# Mutating a nanobody against a Sphaerochaeta plasmid stabilization protein

A binder for this site must cover exposed hydrophobic side chains while accommodating the charges scattered among them. The target, a plasmid stabilization system protein from Sphaerochaeta, presents helices that mix aliphatic and aromatic residues with acids and an arginine, alongside a short stretch of strand.

Target sequence, possibly one domain of the protein: MIENVRYTDQFILDVSQVVRYISHVLDNTNAAQRLITSIEKAIENRTSNPEGFEPVHTCKVRQYLYYRIYIKHFTLYYIVIDGTMELRRFISSSRDYSKLL

Starting nanobody (VHH) sequence: DVQLVESGGGLVQPGGSLRLSCAASGDIGGFAAVGWYRQAPGKQRELVATILGSGRTEYADSVKGRFTISRDNAKNTVYLQMNSLRPEDTAVYYCNALRFTPRLLLKFYWGQGTLVTVSS

Predicted starting complex, target first:
């Protein structure tokens, strides 16, 4: 069971950029709000079993295993440290995440 | 719940300055990000500047070096200092906040906007 959720600055900027994209390019503030709600629900649902899913496969040896949640056309990437779920990236599911993690 | 109220808009000549304020009814220090967006007539709303809970700031390329976002937690207020204003900065400016909570409630808030007109 996760005791805490931490948002990194880069995660916050990623979400802000996606919100701007939806608001600016798609001209749809309501969809931006619905996406934020979907992110919240996805995080809340994952906290009960954050390591029960297949880790992200990487070429690089890392100190932490990365996990992911698919949210609409985006993917949320996180790690788990000492009972804290640390949200690291929120990027389009079509992007090459290997250089962004 | 949180309300955001923008103020400080007005008419200013090119090259002039304005300071916009975004006053929050709640604890502004609990927000993950507070930002300014603008919408010019006939155009899409665009990001101008963001300040994160950590104090990190980001700016649109079109305003870098001219605009400065800052936060005063004692006043529950985020400011946008706009210098060297140009006619293309004419827009309704909106404050926006993304709130983090301990129970993973992310809330997204908009203010009602304040008009900035840059004209001779």
């Amino acid at each position: 069971m996760i005791e805490n959720v931490r948002y990194t600055d880069q995660f916050i900027l990623d979400v802000s950029q996606v919100v701007r994209y939806i608001s600016h390019v798609l001209d749809n503030t309501n969809a931006a709000q619905r996406l934020i709600t979907s992110i919240e629900k996805a995080i809340e649902n994952r906290t009960s079993n954050p390591e029960g899913f297949e880790p992200v496969h990487t070429c690089k040896v890392r100190q932490y295993l990365y996990y992911r949640i698919y949210i609409k056309h985006f993917t949320l990437y996180y790690i788990v440290i000492d009972g804290t779920m640390e949200l690291r990236r929120f990027i389009s599911s079509s992007r090459d995440y290997s250089k962004l993690l | 719940d949180v309300q955001l109220v923008e103020s400080g808009g007005g008419l200013v000549q090119p090259g002039g300055s304005l300071r916009l304020s975004c006053a929050a009814s709640g604890d502004i220090g609990g927000f993950a990000a507070v930002g300014w967006y603008r919408q010019a007539p006939g155009k899409q709303r665009e990001l101008v500047a963001t300040i994160l809970g950590s104090g990190r700031t980001e700016y649109a390329d079109s305003v870098k070096g001219r605009f400065t976002i800052s936060r005063d937690n004692a006043k529950n207020t985020v400011y946008l200092q706009m210098n060297s204003l140009r006619p293309e900065d004419t827009a309704v400016y909106y404050c926006n906040a993304l709130r983090f909570t301990p129970r993973l409630l992310l809330k997204f808030y908009w203010g009602q906007g304040t008009l900035v007109t840059v004209s001779s």

Numbering runs sequentially along each chain and follows no antibody convention. Every structure and outcome here reflects a computed view of the interface, with nothing measured in a laboratory.

At the start, the binder's CDR2 lies against target D9, I12 and L13, and CDR1 also touches I12. CDR3 spans target V5, Y7, V19, I36, I39 and E40, while the framework meets R20 and H24. Each trial mutates the template, meaning the best design so far, and all mutations are in the binder.

## Trial 1: L52→D/E58→D/F100→P/L105→F

The combination L52→D/E58→D/F100→P/L105→F comes out behind in the prediction. In the template, L52 covers target D9, I12 and L13, while E58, F100 and L105 rest on target L13, Y7 and E40, respectively. The variant cannot be placed reliably. A charge on the hydrophobic patch and the removal of an aromatic ring are both plausible costs.

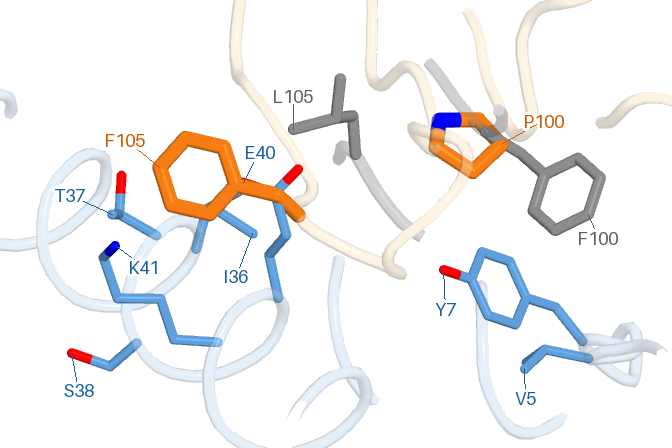
L105→F and F100→P, laid onto the template's pose, are shown near target V5, Y7 and E40, with old side chains gray, new ones orange and target residues blue. Dashes in these pictures mark polar contacts in a single prediction; the discussion ignores those that don't recur across predictions.

## Trial 2: L52→D/L104→M

L52→D/L104→M brings a large predicted loss. The original leucines contact the target's D9, I12 and L13 patch and its V5, respectively, but where their replacements sit is uncertain. Aspartate 52 is again suspect, since a carboxylate sheds water at a cost that aliphatic neighbours cannot repay, although methionine may contribute.

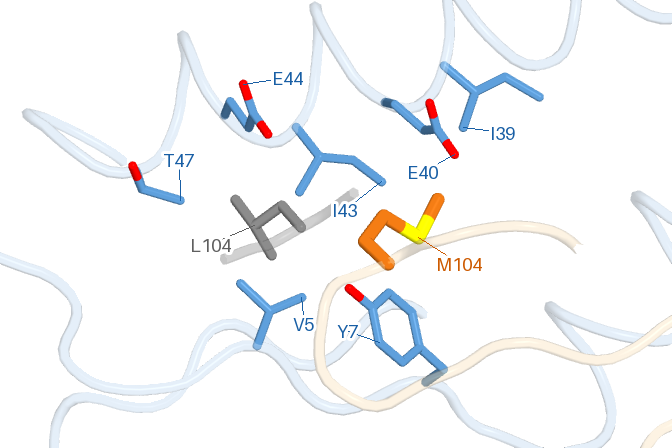
L104→M is shown with target V5, Y7, E40 and I43.

## Trial 3: L52→Y/E58→G/L104→P/L106→M

L52→Y/E58→G/L104→P/L106→M underperforms in silico. Besides altering contacts around target L13 and V5, it replaces binder L106, which lies against target Y7, I39 and E40 and makes a backbone hydrogen bond to E40. No dependable arrangement emerges, so the effects cannot be separated.

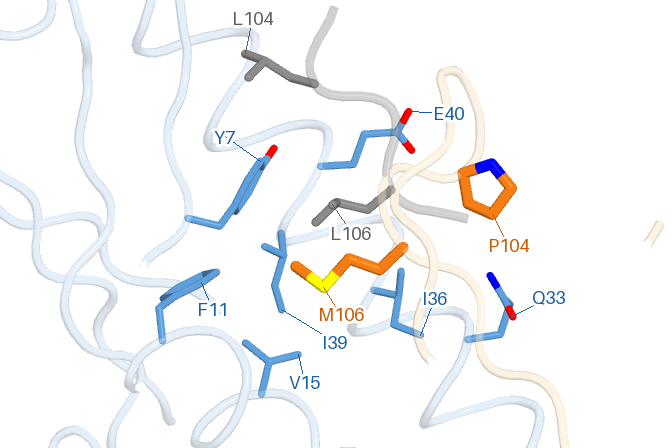
L106→M and L104→P appear with target Y7, I36, I39 and E40.

## Trial 4: L105→R/L106→I

L105→R/L106→I yields a predicted gain and becomes the template. Binder I106 trades leucine's contact with target Y7 for one with I36, keeping I39, E40 and the backbone hydrogen bond. Binder R105 only grazes target E40, where leucine sat more closely, and binder F100 gains target F11. Isoleucine's branching may fit this helix better, and arginine may suit its acidic surface, but neither is tested alone.

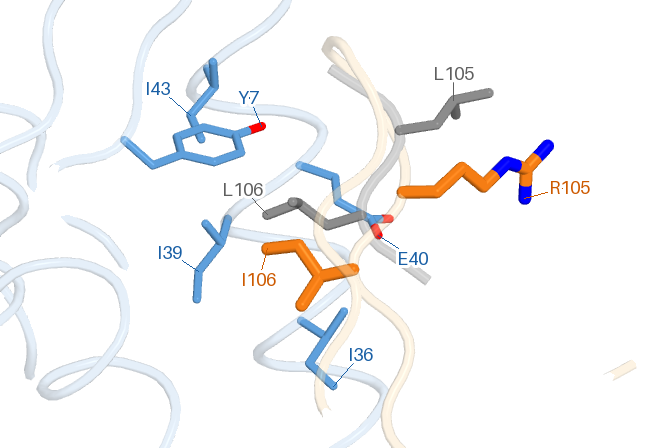
L106→I and L105→R are shown beside target Y7, I36, I39 and E40.

## Trial 5: R56→L/L98→R/R103→E/F108→S

R56→L/L98→R/R103→E/F108→S falls far behind the new template in the prediction. Beforehand, binder R56 leans on target D9, L98 brushes target I12 and S16, F108 covers target V19 and I36, and R103 has no lasting partner. The variant's placement is unresolved. One possible cost is that arginine 98 brings a long, charged side chain close to a nonpolar surface.

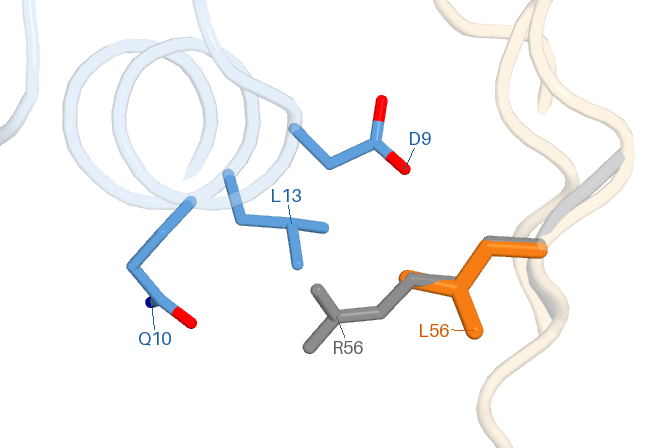
R56→L, laid onto the template's pose, is shown with target D9, Q10 and L13.

## Trial 6: A32→F/E58→M/L98→K/F100→N

A large predicted loss follows A32→F/E58→M/L98→K/F100→N. Template residues A32, L98 and F100 converge on target I12, F100 also reaches target Y7 and F11, and E58 meets target L13. Adding bulk, charge and a polar amide could disrupt this hydrophobic cluster, though the modelled complex is too uncertain to show how.

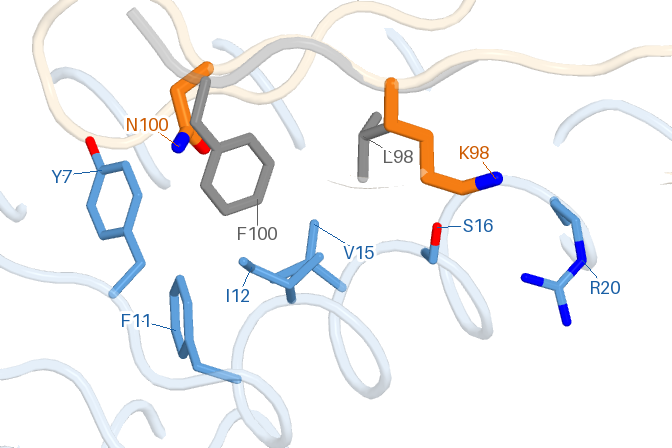
F100→N and L98→K, laid onto the template's pose, appear with target Y7, F11, I12 and S16.

## Trial 7: T50→W/S54→N/R103→F/L104→R

With T50→W/S54→N/R103→F/L104→R, the design underperforms in silico. Binder W50 reaches target S16 and R104 reaches target V5, replacing marginal contacts, while position 103 remains unengaged. However, the nanobody shifts, N54 lacks serine's hydrogen bond to target D9, and binder E58 leaves target L13. The new contacts apparently fail to compensate for the disturbance to CDR2.

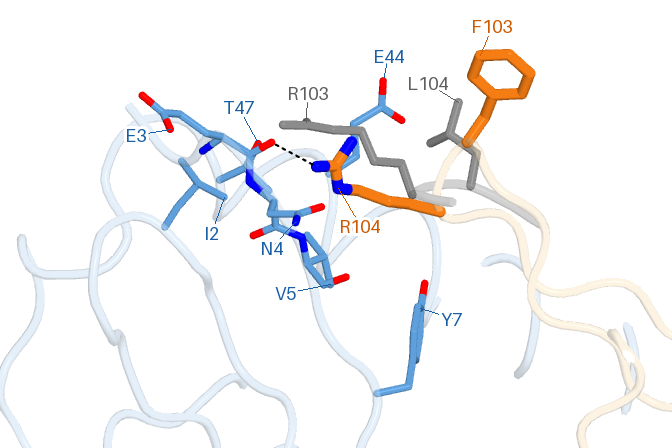
L104→R and R103→F are shown near target N4, V5, Y7 and E44.

## Trial 8: F100→M/F108→D

F100→M/F108→D comes out about level in the prediction, and the template stays. Binder M100 retains the contacts with target Y7, F11 and I12. D108 gives up target V19 and I36 without finding a stable partner, while binder R56 gains a hydrogen bond to target Q10. Either the ring at 108 contributes little, or the other changes offset its removal.

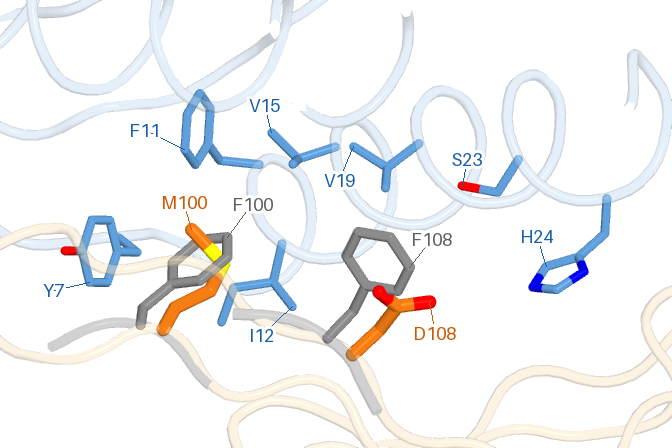
F100→M and F108→D appear with target Y7, F11, I12 and V19.

## Trial 9: L52→V/L98→H

L52→V/L98→H underperforms by a wide margin in silico. In the template, L52 lies against target D9 and L13, and L98 skims target I12 and S16. Valine may be too short, or histidine too polar, but the variant has no trustworthy placement against which to check either idea.

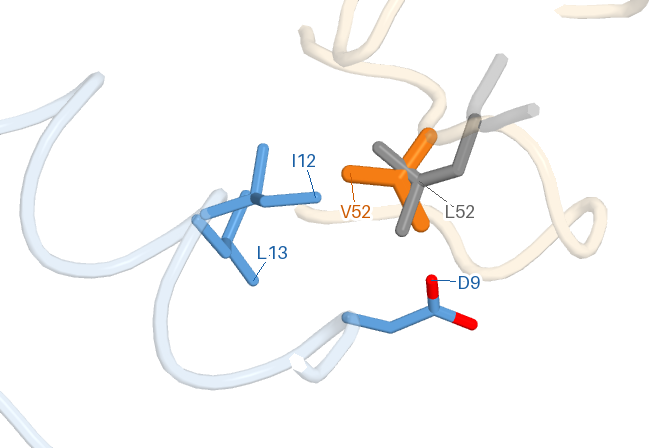
L52→V is shown with target D9, I12 and L13.

## Trial 10: S54→K/R105→Y

The result of S54→K/R105→Y is a predicted loss. It removes the hydroxyl that bonds to target D9 and the positive charge near target E40, and the new contacts cannot be assigned. Lysine could in principle pair with D9, but may be too long for a position that serine fits.

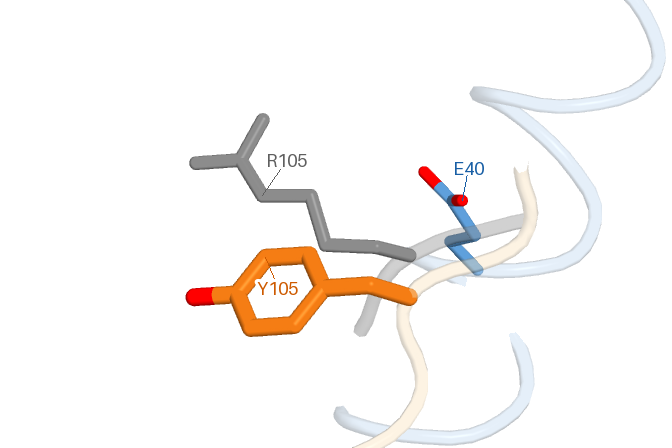
R105→Y is shown beside target E40.

## Trial 11: R56→T/F100→L

R56→T/F100→L finishes behind in the prediction. Binder T56 forms a hydrogen bond to target D9, which arginine simply rested against. Yet L100 keeps only target Y7 and I12, losing F11, and binder E58 parts from target L13. The added bond seems insufficient to offset the reduced hydrophobic coverage.

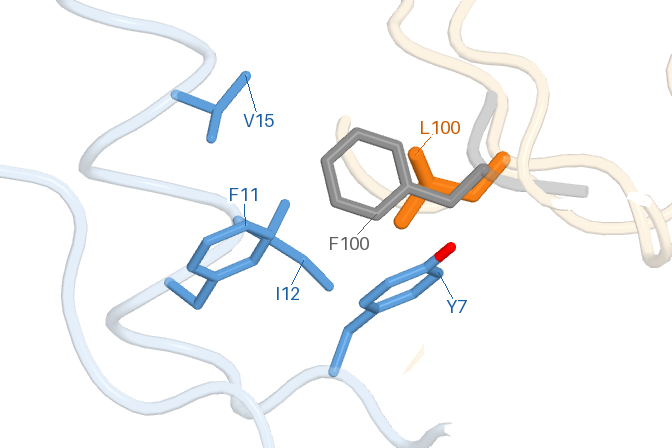
F100→L appears with target Y7, F11, I12 and V15.

## Trial 12: G30→S/P102→T

G30→S/P102→T leaves the prediction essentially unchanged and is not carried forward. Neither the CDR1 position nor the CDR3 position holds a persistent target contact before or after, which is consistent with a neutral result. Binder R56 picks up a hydrogen bond to target Q10, again without an overall advantage.

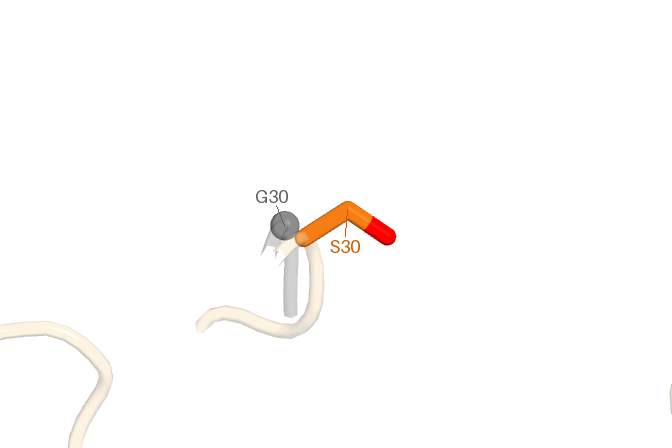
G30→S is shown with no target residue close enough to draw.

## Trial 13: A32→L/F100→W

A32→L/F100→W gives a predicted loss. Binder L32 touches target I12 as alanine did, but W100 retains only target Y7, giving up F11 and I12. Binder I106 also loses target I39. The larger, rigid indole may be unable to settle where phenylalanine does, so that more hydrophobic bulk yields less contact.

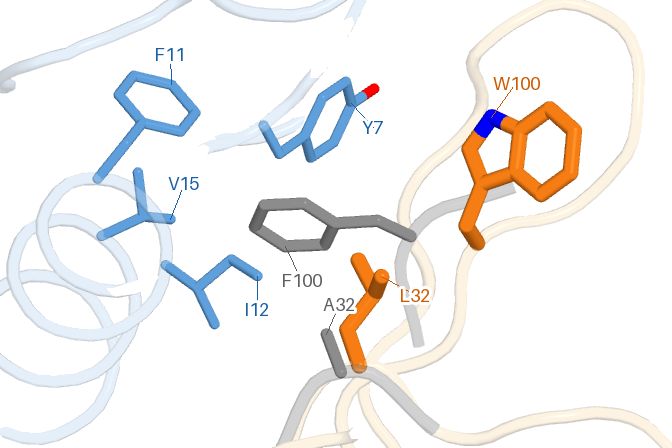
F100→W and A32→L are shown with target Y7, F11, I12 and V15.

## Trial 14: L52→P/S54→R/I106→V/F108→L

The prediction puts L52→P/S54→R/I106→V/F108→L far behind. In CDR2, proline restricts the backbone and arginine replaces the serine bonded to target D9. In CDR3, smaller side chains replace those covering target V19, I36 and I39. Either region could be responsible, since no reliable binding geometry is found.

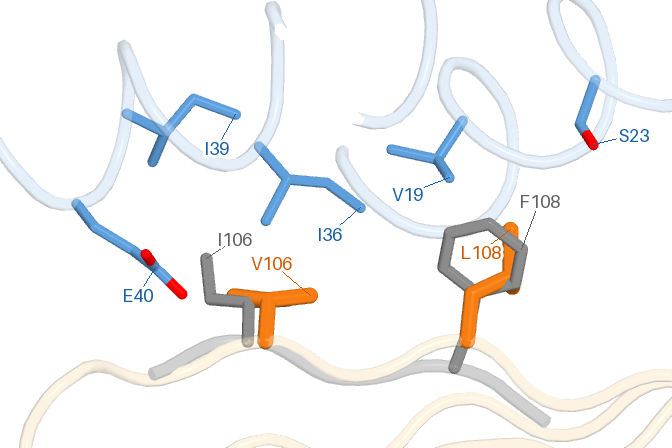
I106→V and F108→L appear near target V19, I36, I39 and E40.

## Trial 15: F100→M/L104→G

F100→M/L104→G outperforms the template by a wide margin in silico and replaces it. Binder M100 keeps target Y7, F11 and I12 and extends to V15. Where L104 brushed target E40 and E44, glycine lies lightly against target V5, Y7, E40 and I43. Binder P102 gains a backbone-to-backbone hydrogen bond with target V5, and F108 adds target S16.

Removing the side chain at 104 plausibly lets the loop approach the strand, while flexible methionine reaches further along the helix. Methionine brought no net gain alongside F108→D in trial 8, which suggests that glycine, or the pairing, matters.

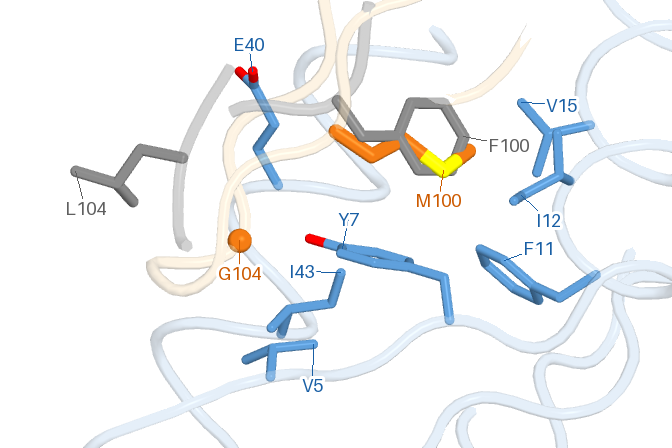
F100→M and L104→G are shown with target V5, Y7, F11, I12 and V15.

## Trial 16: L52→N/T101→S

L52→N/T101→S produces a large predicted loss. Binder S101 preserves threonine's backbone hydrogen bond to target Y7. N52 bonds to target D9 but abandons leucine's contact with L13, and binder E58 loses that same residue. Uncovering target L13 is the likelier cause, in line with the earlier losses involving position 52.

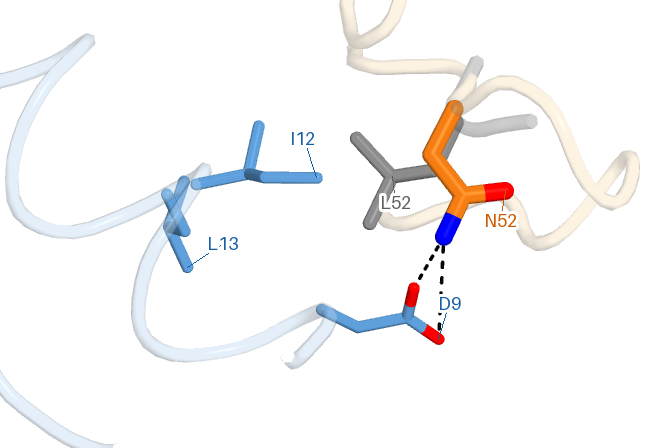
L52→N appears beside target D9, I12 and L13.

## Trial 17: S54→D/R56→E

S54→D/R56→E comes out far behind in the prediction. Binder D54 places a negative charge next to target D9, where serine made a hydrogen bond, and E56 hardly reaches the aspartate that arginine lay against. Electrostatic repulsion is the natural inference, and a hydrogen bond gained between binder R45 and target H24 does not rescue the design.

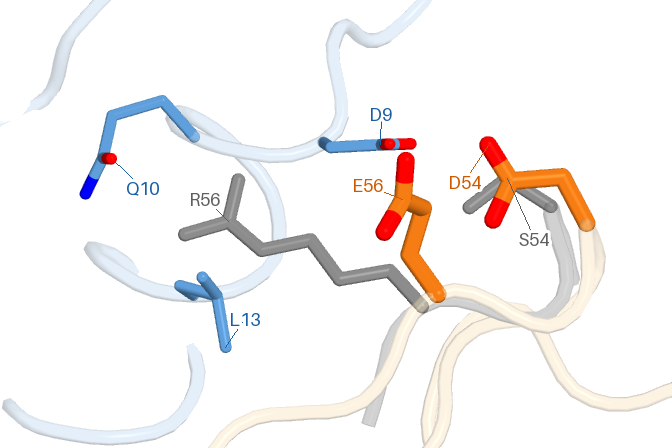
R56→E and S54→D are shown with target D9, Q10 and L13.

## Trial 18: A33→L/R99→Y/T101→S/F108→D

A33→L/R99→Y/T101→S/F108→D comes out ahead in the prediction, and all four mutations enter the template. Binder L33 sits against target I12, which alanine scarcely reached. D108 exchanges contacts with target S16, V19 and I36 for a salt bridge to R20. Binder Y99, like the arginine before it, has no steady partner, and S101 keeps the backbone bond to target Y7. Elsewhere, binder L52 gains target I12, L98 gains target S16, and Q44 bonds to the backbone of target V25.

Tighter enclosure of I12 and the new charge pair probably both help, though neither is isolated. The same aspartate found no partner in trial 8, so its role appears to depend on the surrounding sequence.

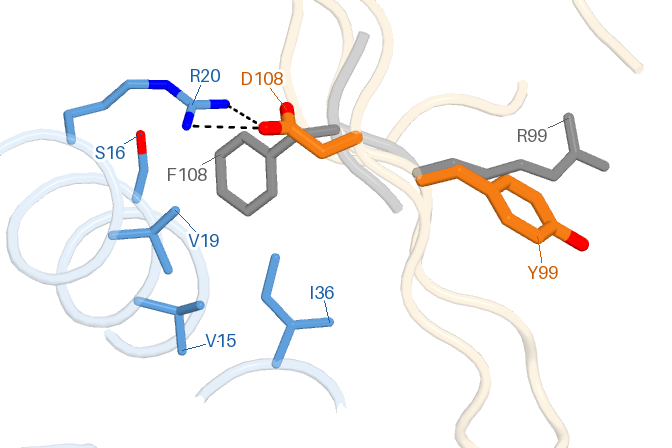
F108→D and R99→Y appear with target S16, V19, R20 and I36.

## Trial 19: R56→I/G104→S

R56→I/G104→S underperforms heavily in silico. Binder I56 keeps only a glancing contact with target D9. S104 turns glycine's light contacts into a backbone hydrogen bond to target Y7 and closer contact with I43. However, binder P102 loses its bond with target V5, M100 loses target V15, and Q44 loses its bond to target V25. Even a small side chain at 104 may displace the loop, although removing arginine near D9 could also contribute.

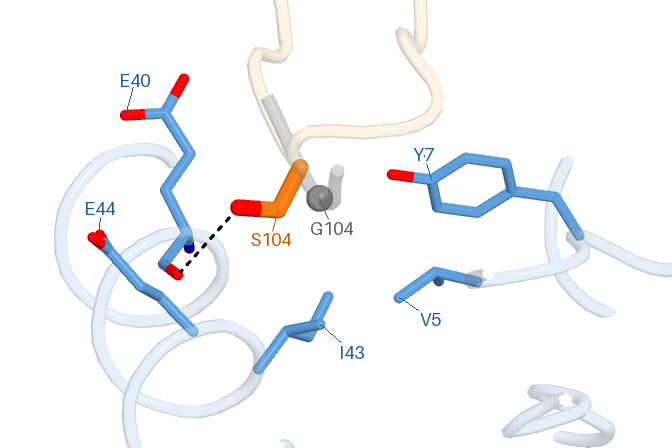
G104→S is shown with target V5, Y7, E40 and I43.

## The final design

The best design is the template from trial 18, which comes out far ahead of the starting nanobody in the prediction and has a confidently modelled interface. It carries A33→L/R99→Y/F100→M/T101→S/L104→G/L105→R/L106→I/F108→D.

Final sequence: DVQLVESGGGLVQPGGSLRLSCAASGDIGGFALVGWYRQAPGKQRELVATILGSGRTEYADSVKGRFTISRDNAKNTVYLQMNSLRPEDTAVYYCNALYMSPRGRIKDYWGQGTLVTVSS

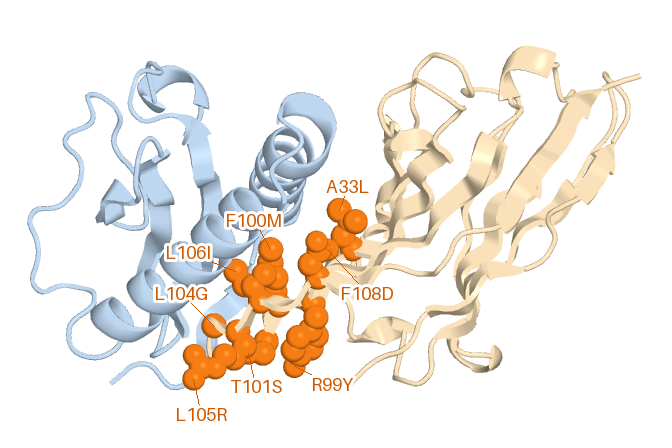
The whole final complex is shown with the target pale blue, the binder pale orange and the side chains that differ from the start as orange spheres.

## What this target wants from a binder

The predictions favor close-fitting aliphatic side chains over the target's hydrophobic patches. Binder A32, L33 and L52 surround target I12, with L52 also covering L13. Binder M100 spans target Y7, F11, I12 and V15, and I106 covers target I36 and I39. Within CDR3, glycine is favored at 104, accompanying backbone hydrogen bonds from binder 101 and 102 to target Y7 and V5.

Around these patches, the predictions favor complementary polar groups: binder S54 and R56 at target D9, R105 in a salt bridge with target E44, and D108 and N96 at target R20. The binder's framework residues Y37 and W110 lie against target R20 and H24.

The predictions disfavor designs that replace binder L52, S54 or R56, with acids beside target D9 a clear chemical mismatch. They also disfavor designs with polar or charged residues at 98, or with side chains at 100 that lose target F11. Because every trial combines mutations, these preferences remain inferences, but one pattern recurs: an added hydrogen bond does not rescue a design that uncovers target L13 or gives up the backbone pairing with V5.